Side chains at the interface of a minibinder and papillomavirus E6

A loop phenylalanine, flanked in sequence by a threonine and a cysteine, offers a broad aromatic surface on protein E6 of Mastomys natalensis papillomavirus. Variants of an 87-residue minibinder were compared against the site around it. All structures and effects on binding were computed, not measured, with each verdict reflecting a structure prediction model's view of the interface.

The target sequence: MDRTVHSFVERLGIPREDLLLPCTFCSRFLTQEELTAFDFSAFNLVWRGRCAHGICTACARVCASLDLFLHHQNSRPLADVLRDENLTLHGLKARCRVCMKILSVTEKLECAERGESFAKVRGQWRARCRICKPV

The starting binder: SLILAFLKSIKSKKAKRLIKFISDRFDLAINGGEFKPDGHDYSEDKKELKKAIKKFRKKLKKGGFKEKSVKEAEEDLDTEDEEIDDM

This is the structural model for those sequences.
């Protein structure tokens, strides 16, 4: 089963613009902006039998809040995360705790500069991206 | 947030079980993996969660929240209702 929108449309032989991909939670079809961003955000298609679903932006934000509340383990400054996990800054995979996009190296550094600890949720690290950061 | 306030307000074990199921499906969308139906009938769990949402909406109206904040909370709760309906 395909994991990405790119792989799925390639196998179907259609342009991405023609894909009708329902959200696994609300059943609305993803917008073109959501489809374009899907693979960049490293989201995975959810297969219910032979029917593929994605996740829309609104549902991702709601579920990210649920995830944080239900599965938060601890919070640590970036330096502590890198040391304790034996990771480089580039090697640390982290997602935005609000919108779930993958954080760039510069976004990880910006979090540390503003004093934001990284939250461990389901064994994975999260902090706010540049768009979702506090004002 | 209003989502966190809602989650803390839930008393029903069945509603909490459904929320965990929703959260586990979210994990598939983020980390990948195969959807594995558990065969469980979530019909009562859905009823309990819808009751909890309805109760929380009443609390928001009684609480005198700003109209914009209530509308935002209602939109978030409507999204959760759609998630329930897709089960």

In the starting model, binder helix 2 ran past target Phe25, Asn44 and Arg122. Helix 1 rested near target Phe69, and helix 4 near target Cys26 and Val62. Each round mutated the parent, meaning the best design so far.

Round 1 tried I3T+L7I+G32L. Binder Ile3 had touched target Ser65, Leu7 had rested on target Leu66 and Phe69, and Gly32 had grazed target Asn44. The variant came out far behind in the prediction. The binder shifted, with Thr3 reaching target Leu70 and His71, Leu32 meeting target Arg3, and Ile7 finding no steady partner. Helix 1's lost contacts with target Phe69 may explain the cost.

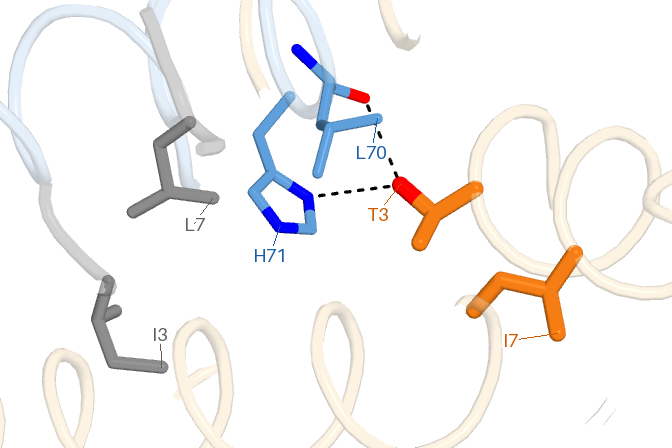
I3T+L7I near target Leu70 and His71, with the old binder overlaid on the new pose, old side chains in gray, new ones in orange and target residues in blue. Throughout, dashed lines are the polar contacts of just the one model drawn; the description keeps to bonds found in a majority of the models.

Round 2 made F26A, removing a ring that had contacted target Phe25, Ile55, Cys63, Ala64, Asp67 and Met100. The calculation disfavored it. Alanine kept only target Phe25 and Cys63, and binder Ser23 lost its hydrogen bond to target His71, either of which might have contributed.

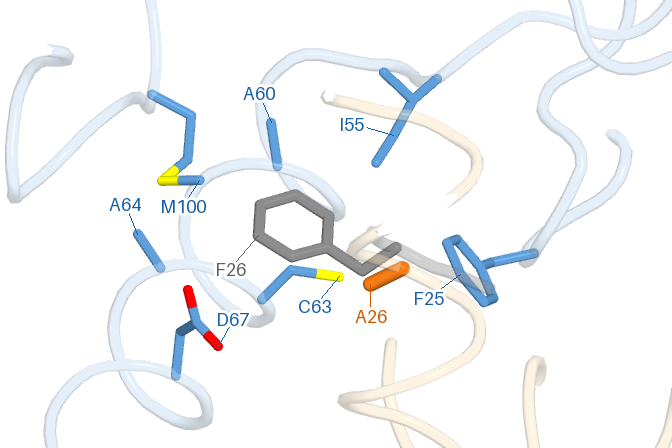
F26A among target residues including Phe25, Ile55, Cys63 and Met100.

Round 3 combined I22K+A29M+G32Q. Binder Ile22 had leaned on target Phe25, while Ala29 shared a backbone hydrogen bond with target Asn44, which Gly32 brushed. This set came out behind in the prediction. Lys22 stayed on target Phe25, Met29 spread toward target Phe38, Val46 and Ile55, and Gln32 hydrogen-bonded to target Arg3. These richer contacts did not explain the loss.

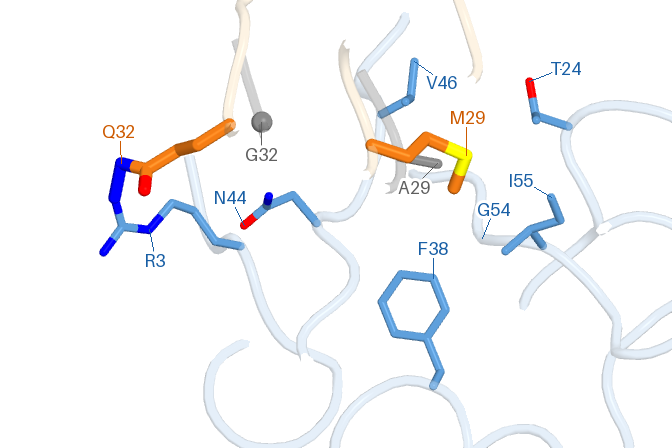
A29M+G32Q with target Arg3, Phe38, Asn44, Val46 and Ile55.

Round 4 tested F26G, again replacing the ring that lay against target Phe25, Cys63 and their neighbors. The calculation favored it, and it became the parent. Glycine hardly met the target, but binder Asp27 gained a salt bridge to target Arg122, and Ser23 touched target Leu66. The helix may have settled differently, though size alone could not explain it, since alanine had fallen behind.

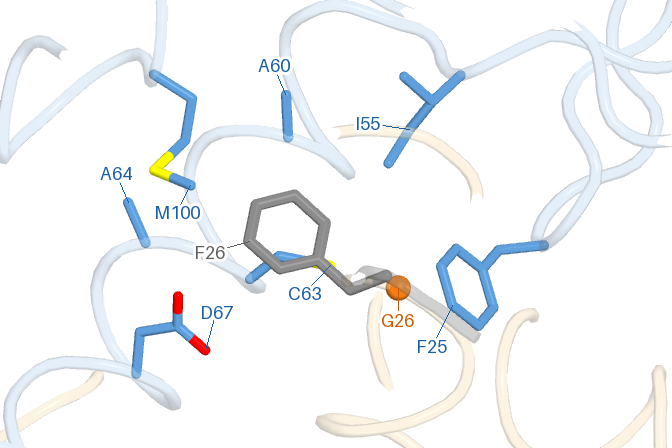
F26G beside target Phe25, Ile55, Cys63, Asp67 and Met100.

Round 5 introduced I30W+G32D. Binder Ile30 had nestled among target Phe43, Ile55, Arg95 and Met100, its backbone hydrogen-bonded to target Asn44 and Arg95, while Gly32 skimmed that asparagine. The pair fell far behind in the prediction, and the binder could not be placed reliably. Tryptophan may have overfilled the pocket, although the aspartate was not tested separately.

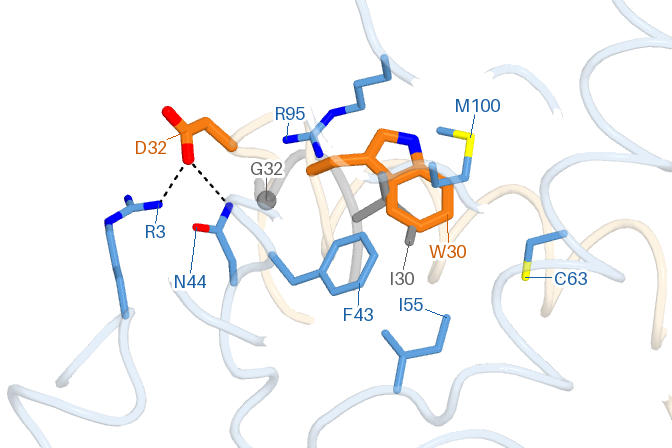
I30W+G32D with target Phe43, Asn44, Ile55, Arg95 and Met100.

Round 6 reversed a charge with E82K, where binder Glu82 had only brushed target Phe25 and Cys26. The prediction was about level, so the parent stayed. Lys82 lay against target Cys26 but also near target Arg28, so charge repulsion may have offset the added packing.

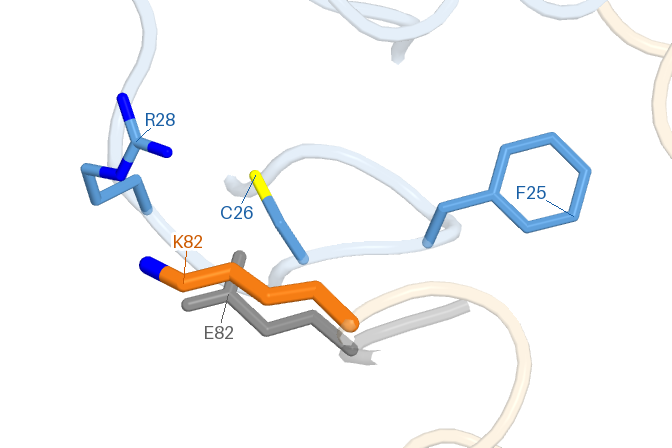
E82K near target Phe25, Cys26 and Arg28.

Round 7 paired N31Y+G32Q. Binder Asn31 had hydrogen-bonded to target Arg95 and Gln124, and Gly32 sat at the edge of target Asn44. The calculation strongly disfavored the pair and gave no dependable binding arrangement. Losing asparagine's compact polar contacts, or glycine's flexibility just past the helix, could have been responsible.

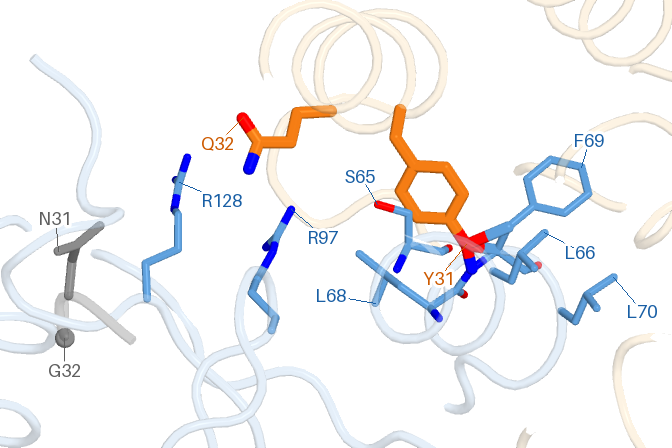
N31Y+G32Q, with the old binder overlaid on the new pose and target residues including Leu66, Phe69, Arg97 and Arg128.

Round 8 brought in aromatics with L7W+D24F. Binder Leu7 had covered target Leu66 and Phe69, and Asp24 had formed a salt bridge with target Arg122. The design came out far behind in the prediction, its placement uncertain. Phenylalanine cannot make that salt bridge, and tryptophan may have crowded the target helix.

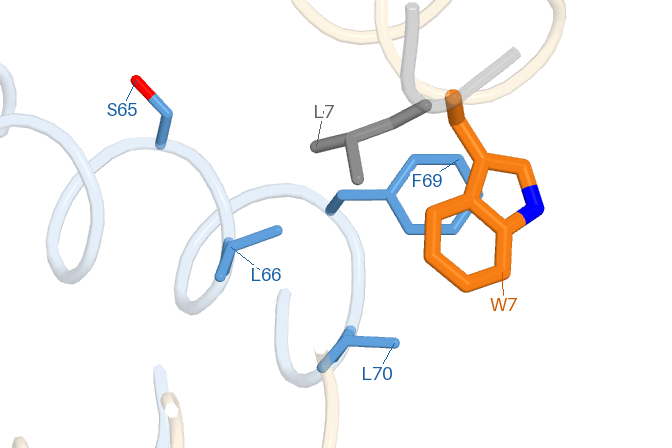
L7W beside target Ser65, Leu66, Phe69 and Leu70.

Round 9 tried K16L+L28E+E82K. Binder Lys16 had lacked a steady contact, Leu28 had grazed target Asn44 and Val46, and Glu82 had skimmed target Phe25 and Cys26. The trio came out ahead in the prediction and was carried forward. Leu16 reached target Phe69, Glu28 formed a salt bridge with target Arg48, and Lys82 touched target Cys26. Since E82K alone had been neutral, the new hydrophobic contact and charge pair were the likelier contributors.

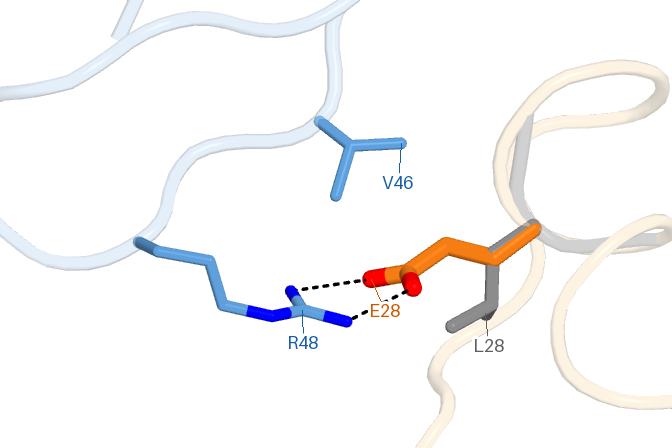
L28E with target Val46 and Arg48.

Round 10 made L7V+S23M. Binder Leu7 had contacted target Ser65, Leu66 and Phe69, while Ser23 hydrogen-bonded to target Asp67, His71 and Arg122. The pair was heavily disfavored by the calculation. In a shifted pose, Val7 kept target Leu66 and Phe69, and Met23 lay on target Cys63 and Leu66. Methionine has no hydroxyl, and the lost polar network plausibly mattered.

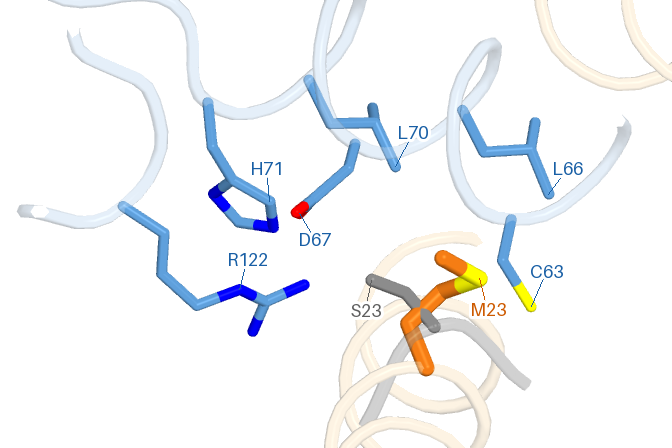
S23M among target Cys63, Leu66, Asp67, His71 and Arg122.

Round 11 tested R25F+A29H. Binder Arg25 had hydrogen-bonded to target Thr24 and touched target Phe25, close to the like charge of target Arg48. Ala29 had met target Asn44 and Ile55. The calculation showed no real preference, and the parent was kept. The new phenylalanine rested on target Thr24 and Phe25, and His29 added hydrogen bonds to target Thr24 and Gly54. Packing lost along helix 1 may have cancelled any gain.

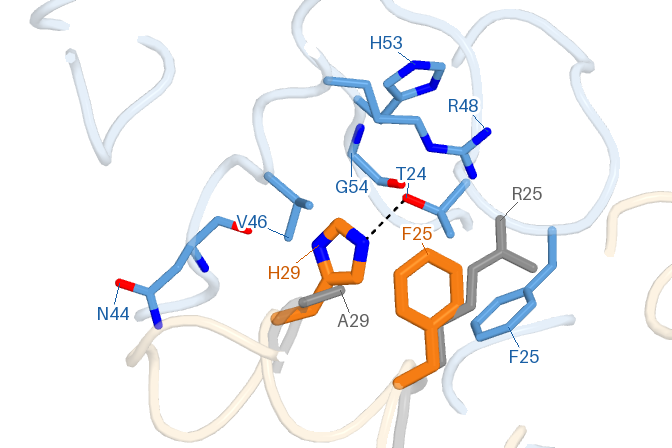
R25F+A29H with target Thr24, Phe25, Asn44, Arg48 and Gly54.

Round 12 combined L7Y+K82M+D86I. Binder Leu7 had sat on target Ser65, Leu66 and Phe69, Lys82 on target Cys26, and Asp86 on target Phe25 and Cys26. The variant came out roughly even in the prediction and was not kept. Tyr7 added a hydrogen bond to target Ser65, and Met82 reached target Phe25, Cys59 and Val62, but Ile86 lost steady contact. Gains and losses seemed to balance.

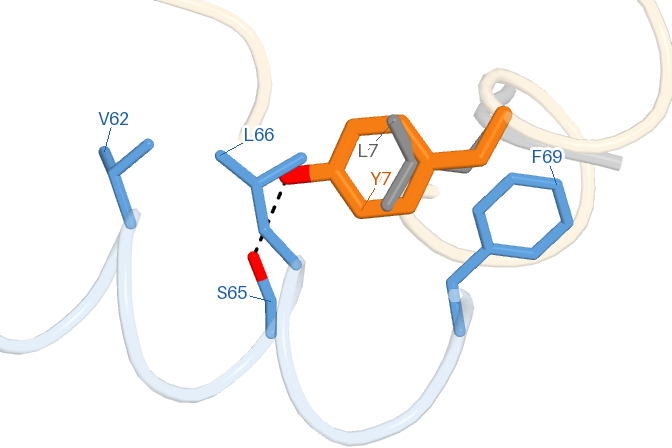
L7Y beside target Val62, Ser65, Leu66 and Phe69.

Round 13 introduced L4M+D86N. Binder Leu4 had touched target Ser65, and Asp86 had lain against target Phe25 and Cys26. Favored by the calculation, this became the parent. Met4 extended to target Phe69, while Asn86 hydrogen-bonded to the backbone of target Phe25 and Cys26. Methionine's flexible reach and asparagine's ability to donate hydrogen bonds could each have helped.

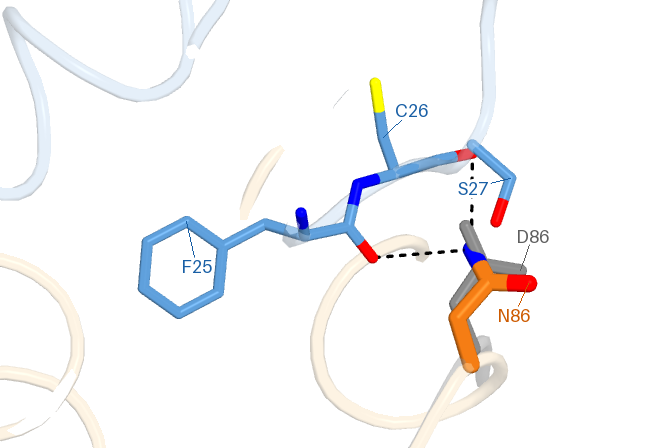
D86N with target Phe25, Cys26 and Ser27.

Round 14 tried K8Y+D24F+I30R. Binder Lys8 had leaned on target Phe69, Asp24 had paired with target Arg122, and Ile30 had occupied the pocket by target Phe43 and Ile55. The set came out behind in the prediction. Tyr8 kept its partner, and Phe24 traded the salt bridge for packing. Arg30 paired with target Asp67 but approached target Arg122 and Arg126, probably a poor exchange for a hydrophobic fit.

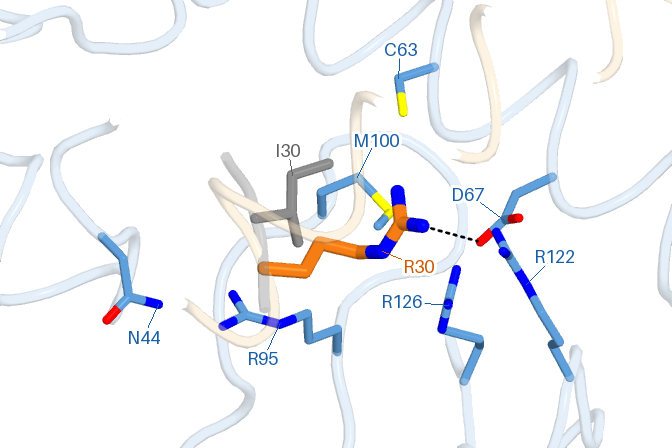
I30R among target Asp67, Arg95, Met100, Arg122 and Arg126.

Round 15 made I30D+N31R, changing that same pocket residue and the binder asparagine bonded to target Arg95 and Gln124. The calculation strongly disfavored it, and no trustworthy pose emerged. Burying aspartate in a largely hydrophobic pocket would likely be costly, as would putting arginine beside target Arg95.

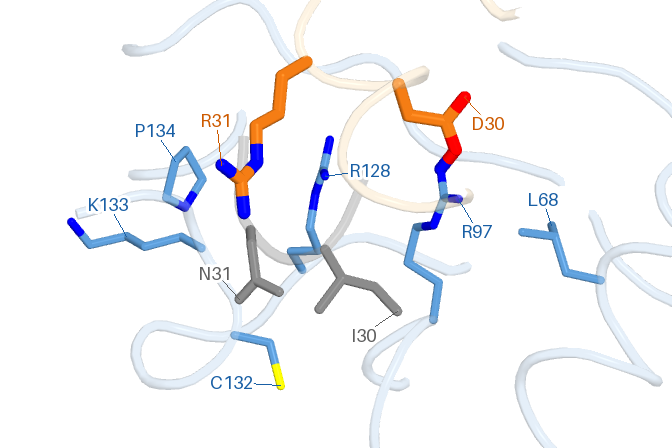
I30D+N31R, with the old binder overlaid on the new pose and target residues including Leu68, Arg97, Arg128 and Lys133.

Round 16 tested V70A, at a helix 4 position with no lasting target contact. It came out behind in the prediction. Ala70 made no steady contact either, yet binder Met4 and Leu7 left target Ser65, and Leu16 left target Phe69. The effect was presumably indirect, perhaps through packing between the binder's own helices.

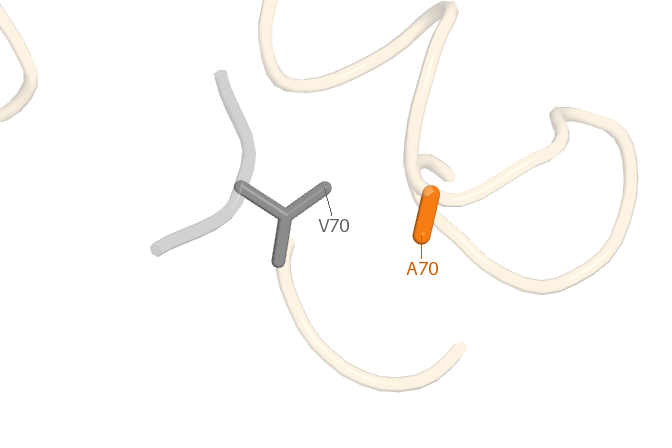
V70A, with the old binder overlaid on the new pose and no target residue near enough to draw.

Round 17 combined I22V+R25M+G26M. Binder Ile22 had touched target Phe25 and Leu66, Arg25 had hydrogen-bonded to target Thr24, and Gly26 had grazed target Phe25 and Cys63. The calculation disfavored the combination. Met26 reached target Phe25, Cys59, Val62 and Cys63, but Val22 nearly lost contact and Met25 gave up the hydrogen bonds. Those losses may have outweighed the new packing.

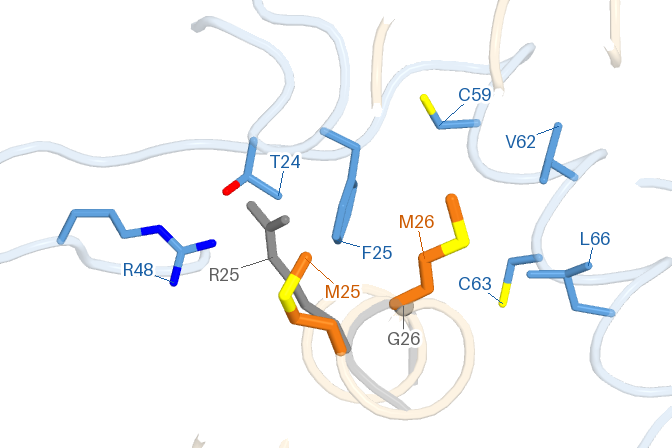
R25M+G26M with target Thr24, Phe25, Cys59, Val62 and Cys63.

Round 18 tried G26A+T79V+E83M. Binder Gly26 had skimmed target Phe25 and Cys63, Thr79 had met target Ala58, Cys59 and Val62, and Glu83 had touched target Phe25 and Cys59. The set came out slightly ahead in the prediction and was kept. Ala26 packed more closely, Val79 retained threonine's partners, and Met83 added target Val62. Nonpolar side chains on helix 4 plausibly suited this patch, while alanine, disfavored earlier, may simply have been tolerated.

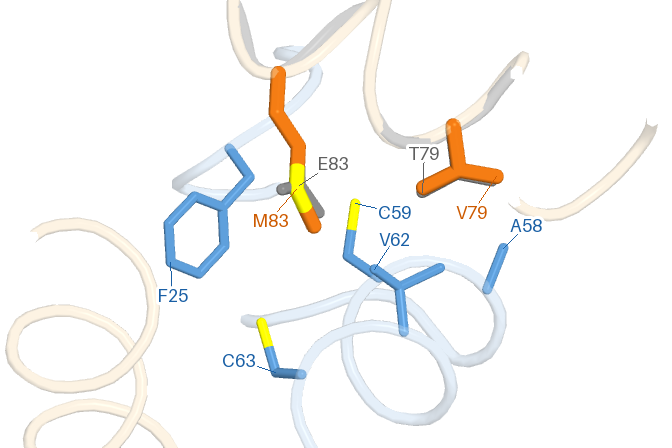
T79V+E83M against target Phe25, Ala58, Cys59, Val62 and Cys63.

That variant was the best overall and stood far ahead of the start in the prediction, carrying L4M+K16L+F26A+L28E+T79V+E82K+E83M+D86N.

Its sequence: SLIMAFLKSIKSKKALRLIKFISDRADEAINGGEFKPDGHDYSEDKKELKKAIKKFRKKLKKGGFKEKSVKEAEEDLDVEDKMIDNM

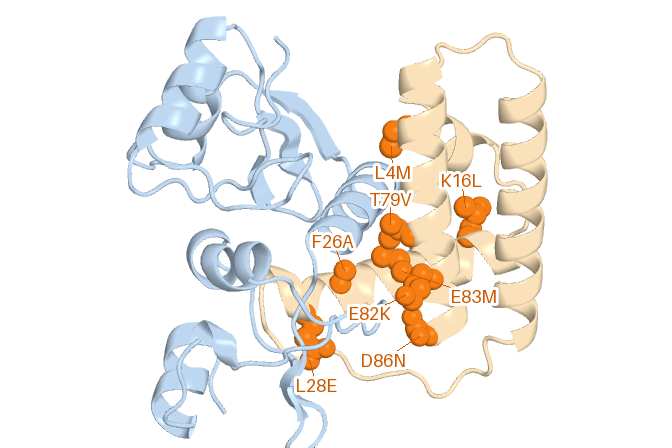
The whole final complex, with the target in pale blue, the binder in pale orange and side chains that differ from the start as orange spheres.

The predictions favored an interface centered on binder helix 2. Ile30 filled the pocket by target Phe43 and Met100, and small polar side chains at binder positions 23 and 31 supplied hydrogen bonds. Acidic residues at 24 and 27 faced target Arg122, and another at 28 faced target Arg48. Binder position 26 did not need a ring, though only glycine improved on phenylalanine in isolation.

On the flanks, the favored designs brought medium-sized hydrophobic residues at binder positions 4, 7 and 16 to target Phe69, nonpolar ones at 79 and 83 to target Cys59 and Val62, and an amide at 86 to the target's loop backbone. Most of this evidence came from combined mutations. With that caveat, the calculations argued against bulky or charged replacements at binder positions 30 and 31, removing the polar groups at 23 and 24, and trimming Val70, even though it had no steady contact with the target.